Biochemist: The target is a bacterial 8-oxo-dGTP diphosphatase: MNIISVSAGIILNDRKEILLTERISTDKIFSGWEFPGGKLEKDENAEQALIRELKEELNVLVKVESYCLDAIHHYPNISVNLTAFYCRIVSGEPNLIVHNGLKWVKYNELLSYQLLPADIPIAKKIIEDFKNAKN

The starting antibody Fv is: VH: EVQLVESGGGLVQPGRSLRLSCTASGFDLEDYWIDWVRQAPGKGLEWVAEIANIVRKGHTEYAESVKGRFTISRDDSKSIVYLQMNSLRTEDTALYYCTRAILDYKSLEDRDGMDVWGKGTTVTVSS VL: DIQMTQSPSSVSASVGDRVTITCRASQSILRNLNWYQQKPGKAPKLLIYKARRLESGVPSRFSGSGSGTDFTLTISSLQPEDFASYFCQQDKRFPLTFGGGTKVEME

This is the structural model for those sequences.
């Protein structure tokens, strides 16, 4: 059983909107929204991987603010562990380098997007966190 | 060891049929996209067909030059991918490679570059 | 269909030289671009995927750059084992398409 470690960024702007990015499959039949990030490389921890991936994929420098959760998603023979962090952009503007689209989304609208399966638990945790912060 | 081994090539006359096999070992075939790529003598690489993994329910795609004549299929229980080639033409003469694509690590619903290649099997279509 | 144009078609170089190969897509493929090395009589070998990501086991002298339509493979200091043909390939849209190849040969 293989487990692949991936980092994911919950990027907040000044309006407390969260950045979602879109993948479209080569055959154009599937599209899915995700929290951007990528696979850990050798000798990286999850925060290091996130900072590197967001620079590479969006051309932004981020500051990691806090841990959100680890979400494990099981496919038939492979599992993906997403380690998600809340973060903010400290320089640059997100642009489309590898993604097919991007949107700034209010926390209570996250689940109206077709998220990748592994990202759904992250969205649910964000909604819970924002609701708890209001009380 | 991760391997792909092609077989079933040979000399055939135009209009005839041939079935290539690609036997996978060292990994779970059902998780991966498999492509056929061919290379005519002294020429470059040409993509022929792809079959998607179990998550994408084995969706197939074909190059226009082979559409309607070739059929890619998979038998994951035997760890084999097939290329059925009907109505062969002289321009189908090539070394045929079976390839495995890297998984999109986050979704397993898309593919990246071809990280494993077999040694190829030669198909010669000549009268 | 997305046409991939490679240049140059061949280059003569010496061990230690910096070699640059370019690949141009007929429309934007973002970073859906792979590079392969092929030696005579051998199957192609993946060097770089997603334009810039080095495949496991590939020496760090190989690097990729670019996005959109213009891409570059660079060999920072050519080694004897690097004399080979190099192909780019896009996987943004079907049909998957390869560049025409670049032969790197000894001067």
């Amino acid at each position: 059983m293989n487990i692949i470690s991936v980092s994911a960024g919950i990027i907040l702007n000044d309006r407390k909107e969260i950045l979602l990015t879109e993948r479209i499959s080569t055959d154009k039949i599937f599209s899915g929204w995700e929290f951007p990030g990528g696979k850990l490389e050798k000798d990286e921890n999850a925060e290091q991987a996130l900072i590197r991936e967001l620079k590479e994929e969006l051309n932004v420098l981020v500051k990691v603010e806090s841990y959100c959760l680890d979400a494990i998603h099981h496919y038939p023979n492979i599992s993906v562990n997403l380690t998600a962090f809340y973060c903010r952009i400290v320089s640059g503007e997100p642009n489309l380098i590898v993604h097919n689209g991007l949107k700034w989304v209010k926390y209570n609208e996250l689940l109206s997007y077709q998220l990748l399966p592994a990202d759904i638990p992250i969205a649910k945790k964000i909604i819970e966190d924002f609701k708890n912060a209001k009380n | 060891e991760v391997q792909l081994v092609e077989s079933g090539g040979g000399l055939v006359q135009p209009g005839r049929s041939l079935r290539l096999s690609c036997t996978a070992s060292g990994f779970d075939l059902e998780d991966y996209w498999i492509d056929w790529v061919r290379q005519a003598p002294g020429k470059g690489l040409e993509w022929v067909a792809e079959i998607a993994n179990i998550v994408r329910k084995g969706h197939t795609e074909y190059a226009e030059s082979v559409k309607g004549r070739f059929t890619i299929s998979r038998d994951d229980s035997k760890s084999i991918v097939y290329l059925q080639m009907n109505s062969l033409r002289t321009e189908d003469t090539a070394l045929y490679y079976c390839t495995r694509a890297i998984l999109d690590y986050k979704s397993l619903e898309d593919r990246d570059g071809m990280d494993v290649w077999g040694k190829g099997t030669t198909v010669t279509v000549s009268s | 269909d997305i046409q991939m144009t490679q240049s140059p078609s061949s280059v003569s170089a010496s061990v230690g030289d910096r070699v640059t190969i370019t690949c141009r897509a007929s429309q934007s493929i973002l970073r859906n671009l792979n590079w392969y090395q092929q030696k005579p009589g051998k199957a192609p070998k993946l060097l770089i995927y997603k334009a810039r990501r080095l495949e496991s086991g590939v020496p760090s002298r190989f690097s990729g750059s670019g996005s959109g339509t213009d891409f570059t493979l660079t060999i920072s200091s050519l080694q004897p084992e690097d004399f080979a043909s190099y192909f780019c390939q896009q996987d943004k849209r079907f049909p998957l398409t390869f560049g025409g190849g670049t032969k790197v040969e000894m001067e």

None of these binders has been made or tested, so all structures and binding effects are predictions.

With each chain numbered sequentially, what does VH E109Y + VL R93T do?

Structural biologist: Computed binding goes up, and this becomes the parent sequence. In CDR-H3, VH Tyr109 keeps the glutamate's contact with target Phe30 and also reaches Pro117. In CDR-L3, VL Thr93 removes a positive charge beside target Lys28. Added packing, reduced repulsion or both could explain the gain.

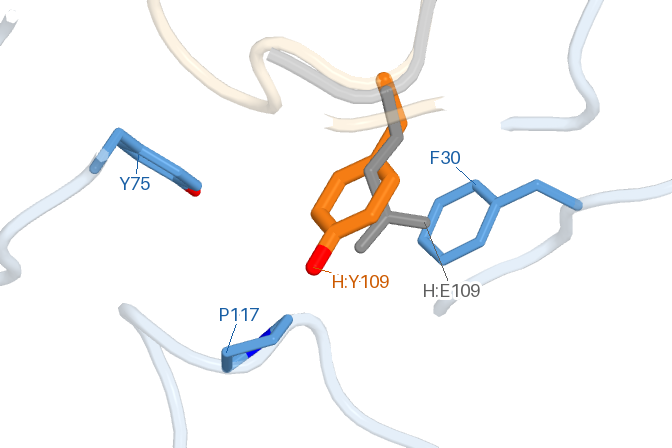
VH E109Y near target Phe30, Tyr75 and Pro117, with the old side chain gray, the new one orange and target residues blue. These views use one predicted model apiece and draw its polar contacts as dashes; some don't hold up in repeat predictions, and the text doesn't count them.

Biochemist: What about VH R56Y + VL F94N?

Structural biologist: It ranks far lower than the parent sequence. In CDR-H2, VH Arg56's salt bridge to target Asp27 gives way to tyrosine packing against Ile29 and Phe30. VL Asn94 makes a backbone hydrogen bond to target Thr26 but loses the phenylalanine's packing on Thr26 and Asp27. The new contacts apparently cannot replace the old.

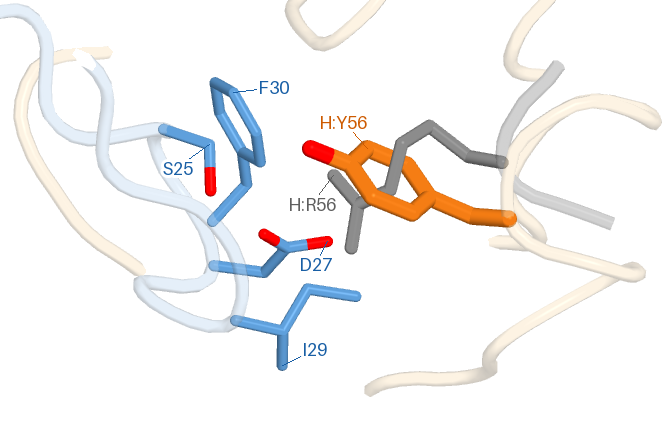
VH R56Y with target Asp27, Ile29 and Phe30.

Biochemist: And VH H59D + VH Y109K?

Structural biologist: Computed binding goes down sharply. VH His59 rests against target Asp27 and Ile29, whereas aspartate loses that packing and probably repels Asp27. VH Lys109 still touches target Phe30 but no longer Pro117.

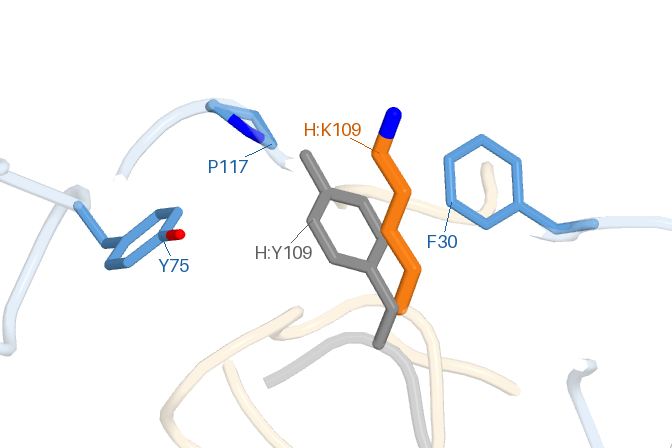
VH Y109K with target Phe30, Tyr75 and Pro117.

Biochemist: How does VH S107T + VL R53G fare?

Structural biologist: It is expected to be a weaker binder. VH Thr107 keeps serine's backbone hydrogen bond to target Tyr75 and its contact with Leu116. The likelier cost is in CDR-L2, where glycine removes VL Arg53's salt bridges to an acidic patch, target Glu53, Glu56 and Glu57.

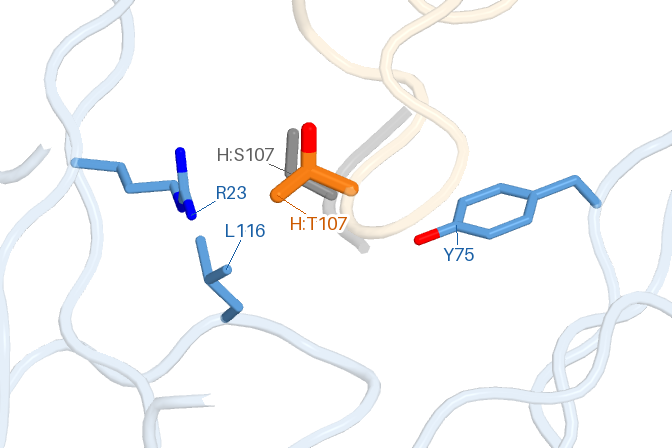
VH S107T with target Arg23, Tyr75 and Leu116.

Biochemist: What happens with VH Y109E + VL F94M?

Structural biologist: It ranks about the same, so the parent sequence stays. VH Glu109 gives up target Pro117 but keeps Phe30, and VL Met94 covers target Thr26 and Asp27 as phenylalanine does. Either VH Tyr109 matters little or the methionine offsets its loss.

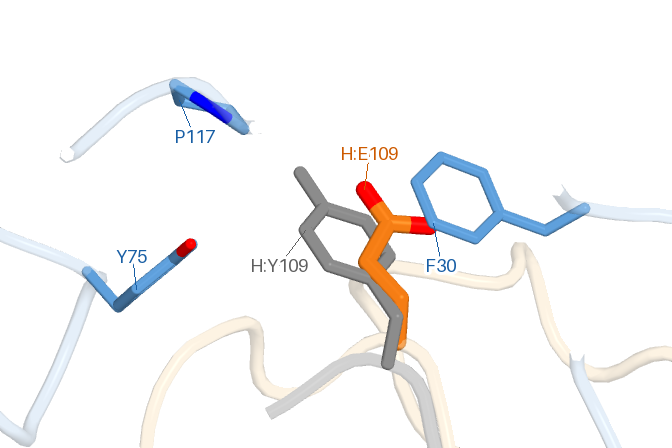
VH Y109E with target Phe30, Tyr75 and Pro117.

Biochemist: And VH L108W + VL F94P?

Structural biologist: This variant ranks far lower. In the parent sequence, VH Leu108 lies against target Tyr75, and VL Phe94 against target Thr26 and Asp27. The variant cannot be placed reliably on the target, so no new contacts explain the drop.

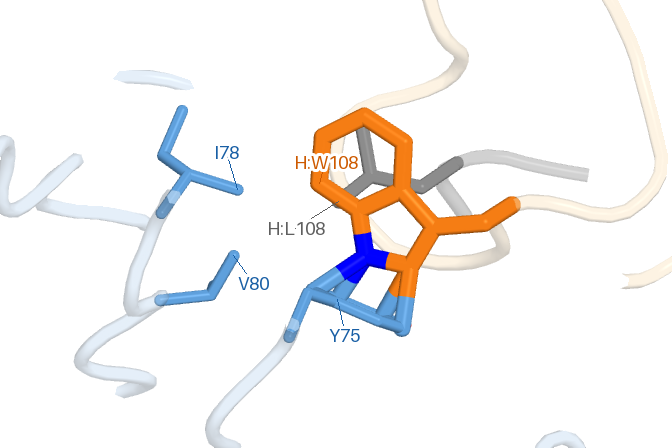
VH L108W with target Tyr75, Ile78 and Val80.

Biochemist: What of VH K106M + VH L108W + VH D110Q + VL F94Y?

Structural biologist: Together they are expected to reduce affinity greatly. VH Lys106 forms a salt bridge with target Glu34 and a hydrogen bond to the Phe35 backbone, while methionine only touches Val6. VH Trp108 leaves target Tyr75 for Phe30, Leu116 and Pro117. VH Gln110 and VL Tyr94 preserve the old contacts, so the lost charge and displaced packing are the main suspects.

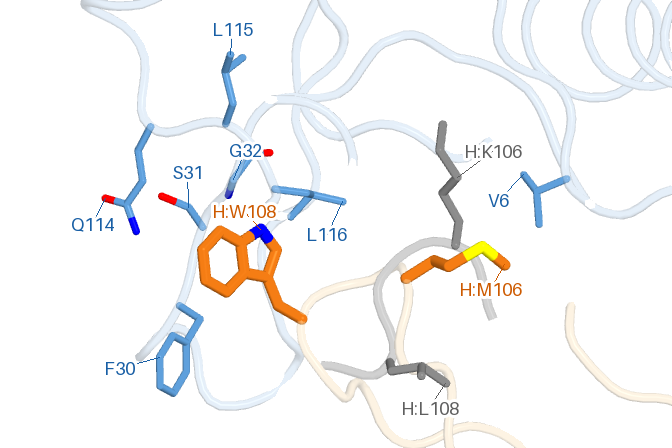
VH K106M + VH L108W with target Val6, Phe30 and Leu116.

Biochemist: How about VL T93F + VL F94Y?

Structural biologist: Computed binding goes down. VL Phe93 leans on target Lys28, which threonine only grazes, and VL Tyr94 keeps the packing on target Thr26 and Asp27. Neighboring VL Lys92 trades its backbone hydrogen bond to target Lys28 for a bond to Asn100. These mixed shifts give no clear cause.

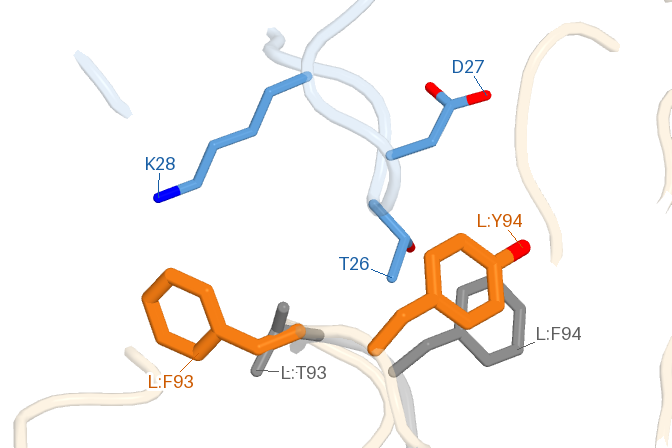
VL T93F + VL F94Y with target Thr26, Asp27 and Lys28.

Biochemist: And VL R31Q + VL T93E?

Structural biologist: Predicted binding is essentially unchanged, and neither change is kept. In CDR-L1, VL Gln31 stays against target Ile97 and Val98, replacing arginine's hydrogen bond to the Glu56 backbone with a backbone bond to Ile97. VL Glu93 gains a salt bridge to target Lys28, but VL Lys92 loses its bond there, so the effects may cancel.

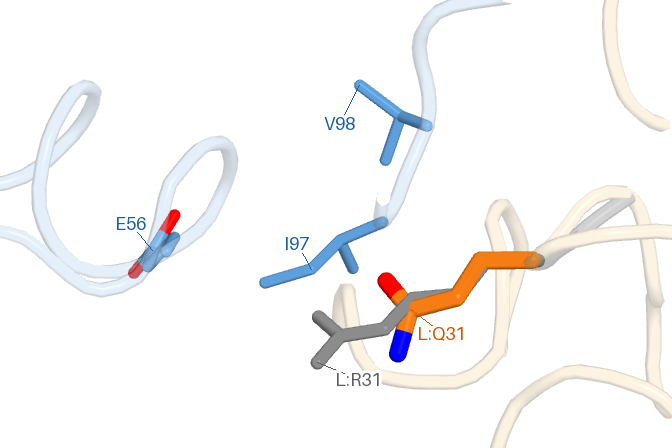
VL R31Q with target Glu56, Ile97 and Val98.

Biochemist: What does VH K106R + VH L108F + VL R31I + VL F94M do?

Structural biologist: It is expected to enhance affinity, and all four changes enter the parent sequence. VH Arg106 keeps lysine's bonds to target Glu34 and Phe35 and also pairs with Asp119, plausibly because its broad guanidinium group can span both carboxylates. VH Phe108 extends leucine's packing from target Tyr75 to the nonpolar Ile78. VL Ile31 retains target Val98 but drops the bond to Glu56, while VL Met94 adds a backbone hydrogen bond to target Thr26. No single change can take the credit.

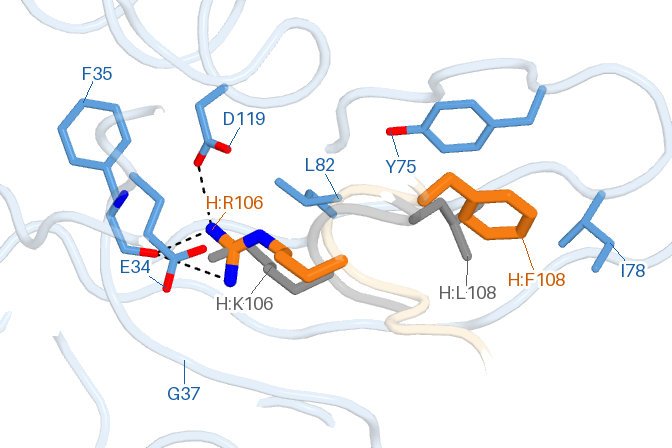
VH K106R + VH L108F with target Glu34, Phe35, Tyr75, Ile78 and Asp119.

Biochemist: What about VH D31E + VH D110K?

Structural biologist: A much weaker binder is expected. In the parent sequence, VH Asp31 of CDR-H1 hydrogen-bonds to target Asn77, and VH Asp110 to target Thr26. The variant's modelled placement is too uncertain to show what becomes of either bond.

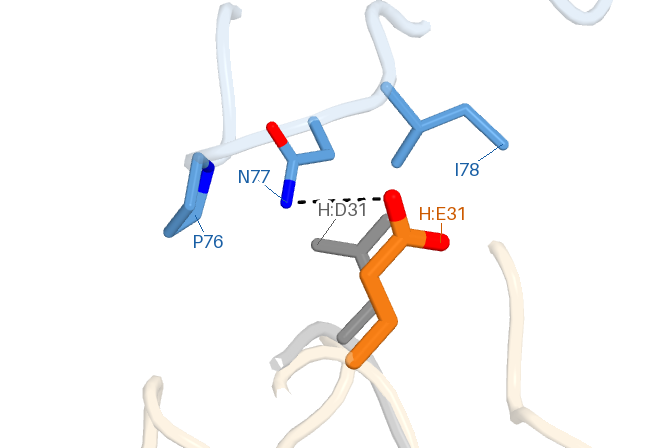
VH D31E with target Pro76, Asn77 and Ile78.

Biochemist: And VH D31H + VH R56P?

Structural biologist: Computed binding goes down steeply. VH His31 touches target Pro76 instead of bonding to Asn77, and VH Glu30 loses its bond to that asparagine too. VH Pro56 meets target Ile29 but cannot supply arginine's salt bridge to Asp27. Losing polar anchors on two target loops is a plausible cause.

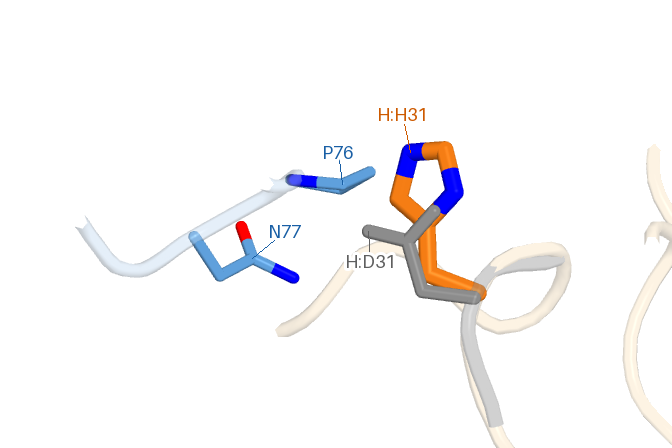
VH D31H with target Pro76 and Asn77, the old binder overlaid on the new pose.

Biochemist: How does VH S107G + VH D110E compare?

Structural biologist: It ranks lower. VH Gly107 keeps the backbone bond to target Tyr75 but has no side chain to meet Leu116. VH Glu110 still touches target Ser25 yet loses both of aspartate's hydrogen bonds to Thr26. Either loss could matter.

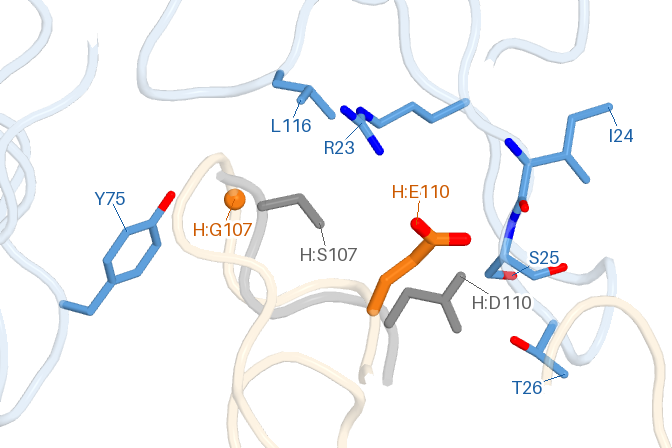
VH S107G + VH D110E with target Ser25, Thr26, Tyr75 and Leu116.

Biochemist: And VH D110E + VL T93R?

Structural biologist: This pair is expected to reduce affinity. VH Glu110 again loses the bonds to target Thr26, though it gains a salt bridge to Arg23. VL Arg93 puts a positive charge beside target Lys28, to which threonine hydrogen-bonds in the current parent sequence, so repulsion may contribute.

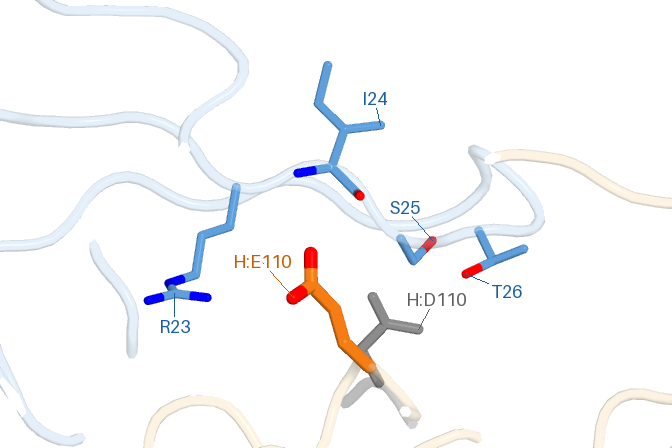
VH D110E with target Arg23, Ser25 and Thr26.

Biochemist: What happens with VH D28I + VL K92R?

Structural biologist: It ranks higher, and both changes are kept. VH Ile28 touches target Asn77 as aspartate does, and VL Arg92 keeps lysine's backbone bond to target Lys28, with the same pairing of like charges. Elsewhere, VH Tyr105 regains target Lys39 and VL Leu30 reaches target Val98, but other contacts disappear, leaving the reason unclear.

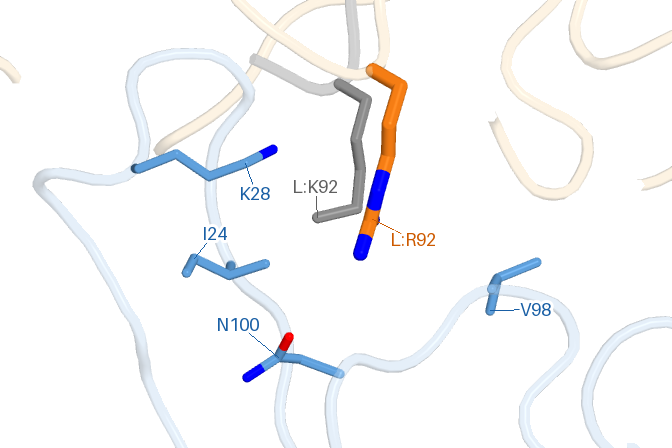
VL K92R with target Lys28, Val98 and Asn100.

Biochemist: Which design is best overall?

Structural biologist: That last variant, which is expected to be a far stronger binder than the starting design. It carries VH D28I + K106R + L108F + E109Y and VL R31I + K92R + R93T + F94M.

Its sequence is: VH: EVQLVESGGGLVQPGRSLRLSCTASGFILEDYWIDWVRQAPGKGLEWVAEIANIVRKGHTEYAESVKGRFTISRDDSKSIVYLQMNSLRTEDTALYYCTRAILDYRSFYDRDGMDVWGKGTTVTVSS VL: DIQMTQSPSSVSASVGDRVTITCRASQSILINLNWYQQKPGKAPKLLIYKARRLESGVPSRFSGSGSGTDFTLTISSLQPEDFASYFCQQDRTMPLTFGGGTKVEME

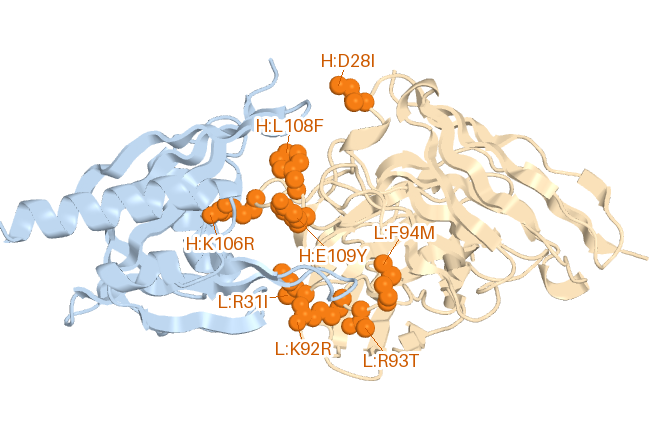
The whole final complex, with the target pale blue, the binder pale orange and side chains that differ from the start as orange spheres.

Biochemist: So what does this target want from a binder?

Structural biologist: The predictions favor an interface centered on CDR-H3, though the changes always come in groups, so each preference is an inference. VH position 106 suits a positive side chain, with arginine bridging target Glu34 and Asp119. VH Phe108 fits the nonpolar patch of target Tyr75, Ile78 and Val80. Small VH Ser107 meets target Tyr75 and Leu116, and VH Asp110 hydrogen-bonds to target Thr26.

Around that center, they favor VH Glu30 and Asp31 bonding to target Asn77, VH Arg56 and His59 against target Asp27, and VL Arg53 facing target Glu53 and Glu56. VL position 94 suits methionine or phenylalanine for packing on target Thr26 and Asp27.

They disfavor an acid at VH position 59, arginine at VL position 93, and giving up salt bridges or the hydrogen bonds to target Thr26 and Asn77. Variants with tryptophan at VH position 108, or proline at VH position 56 or VL position 94, all rank far lower.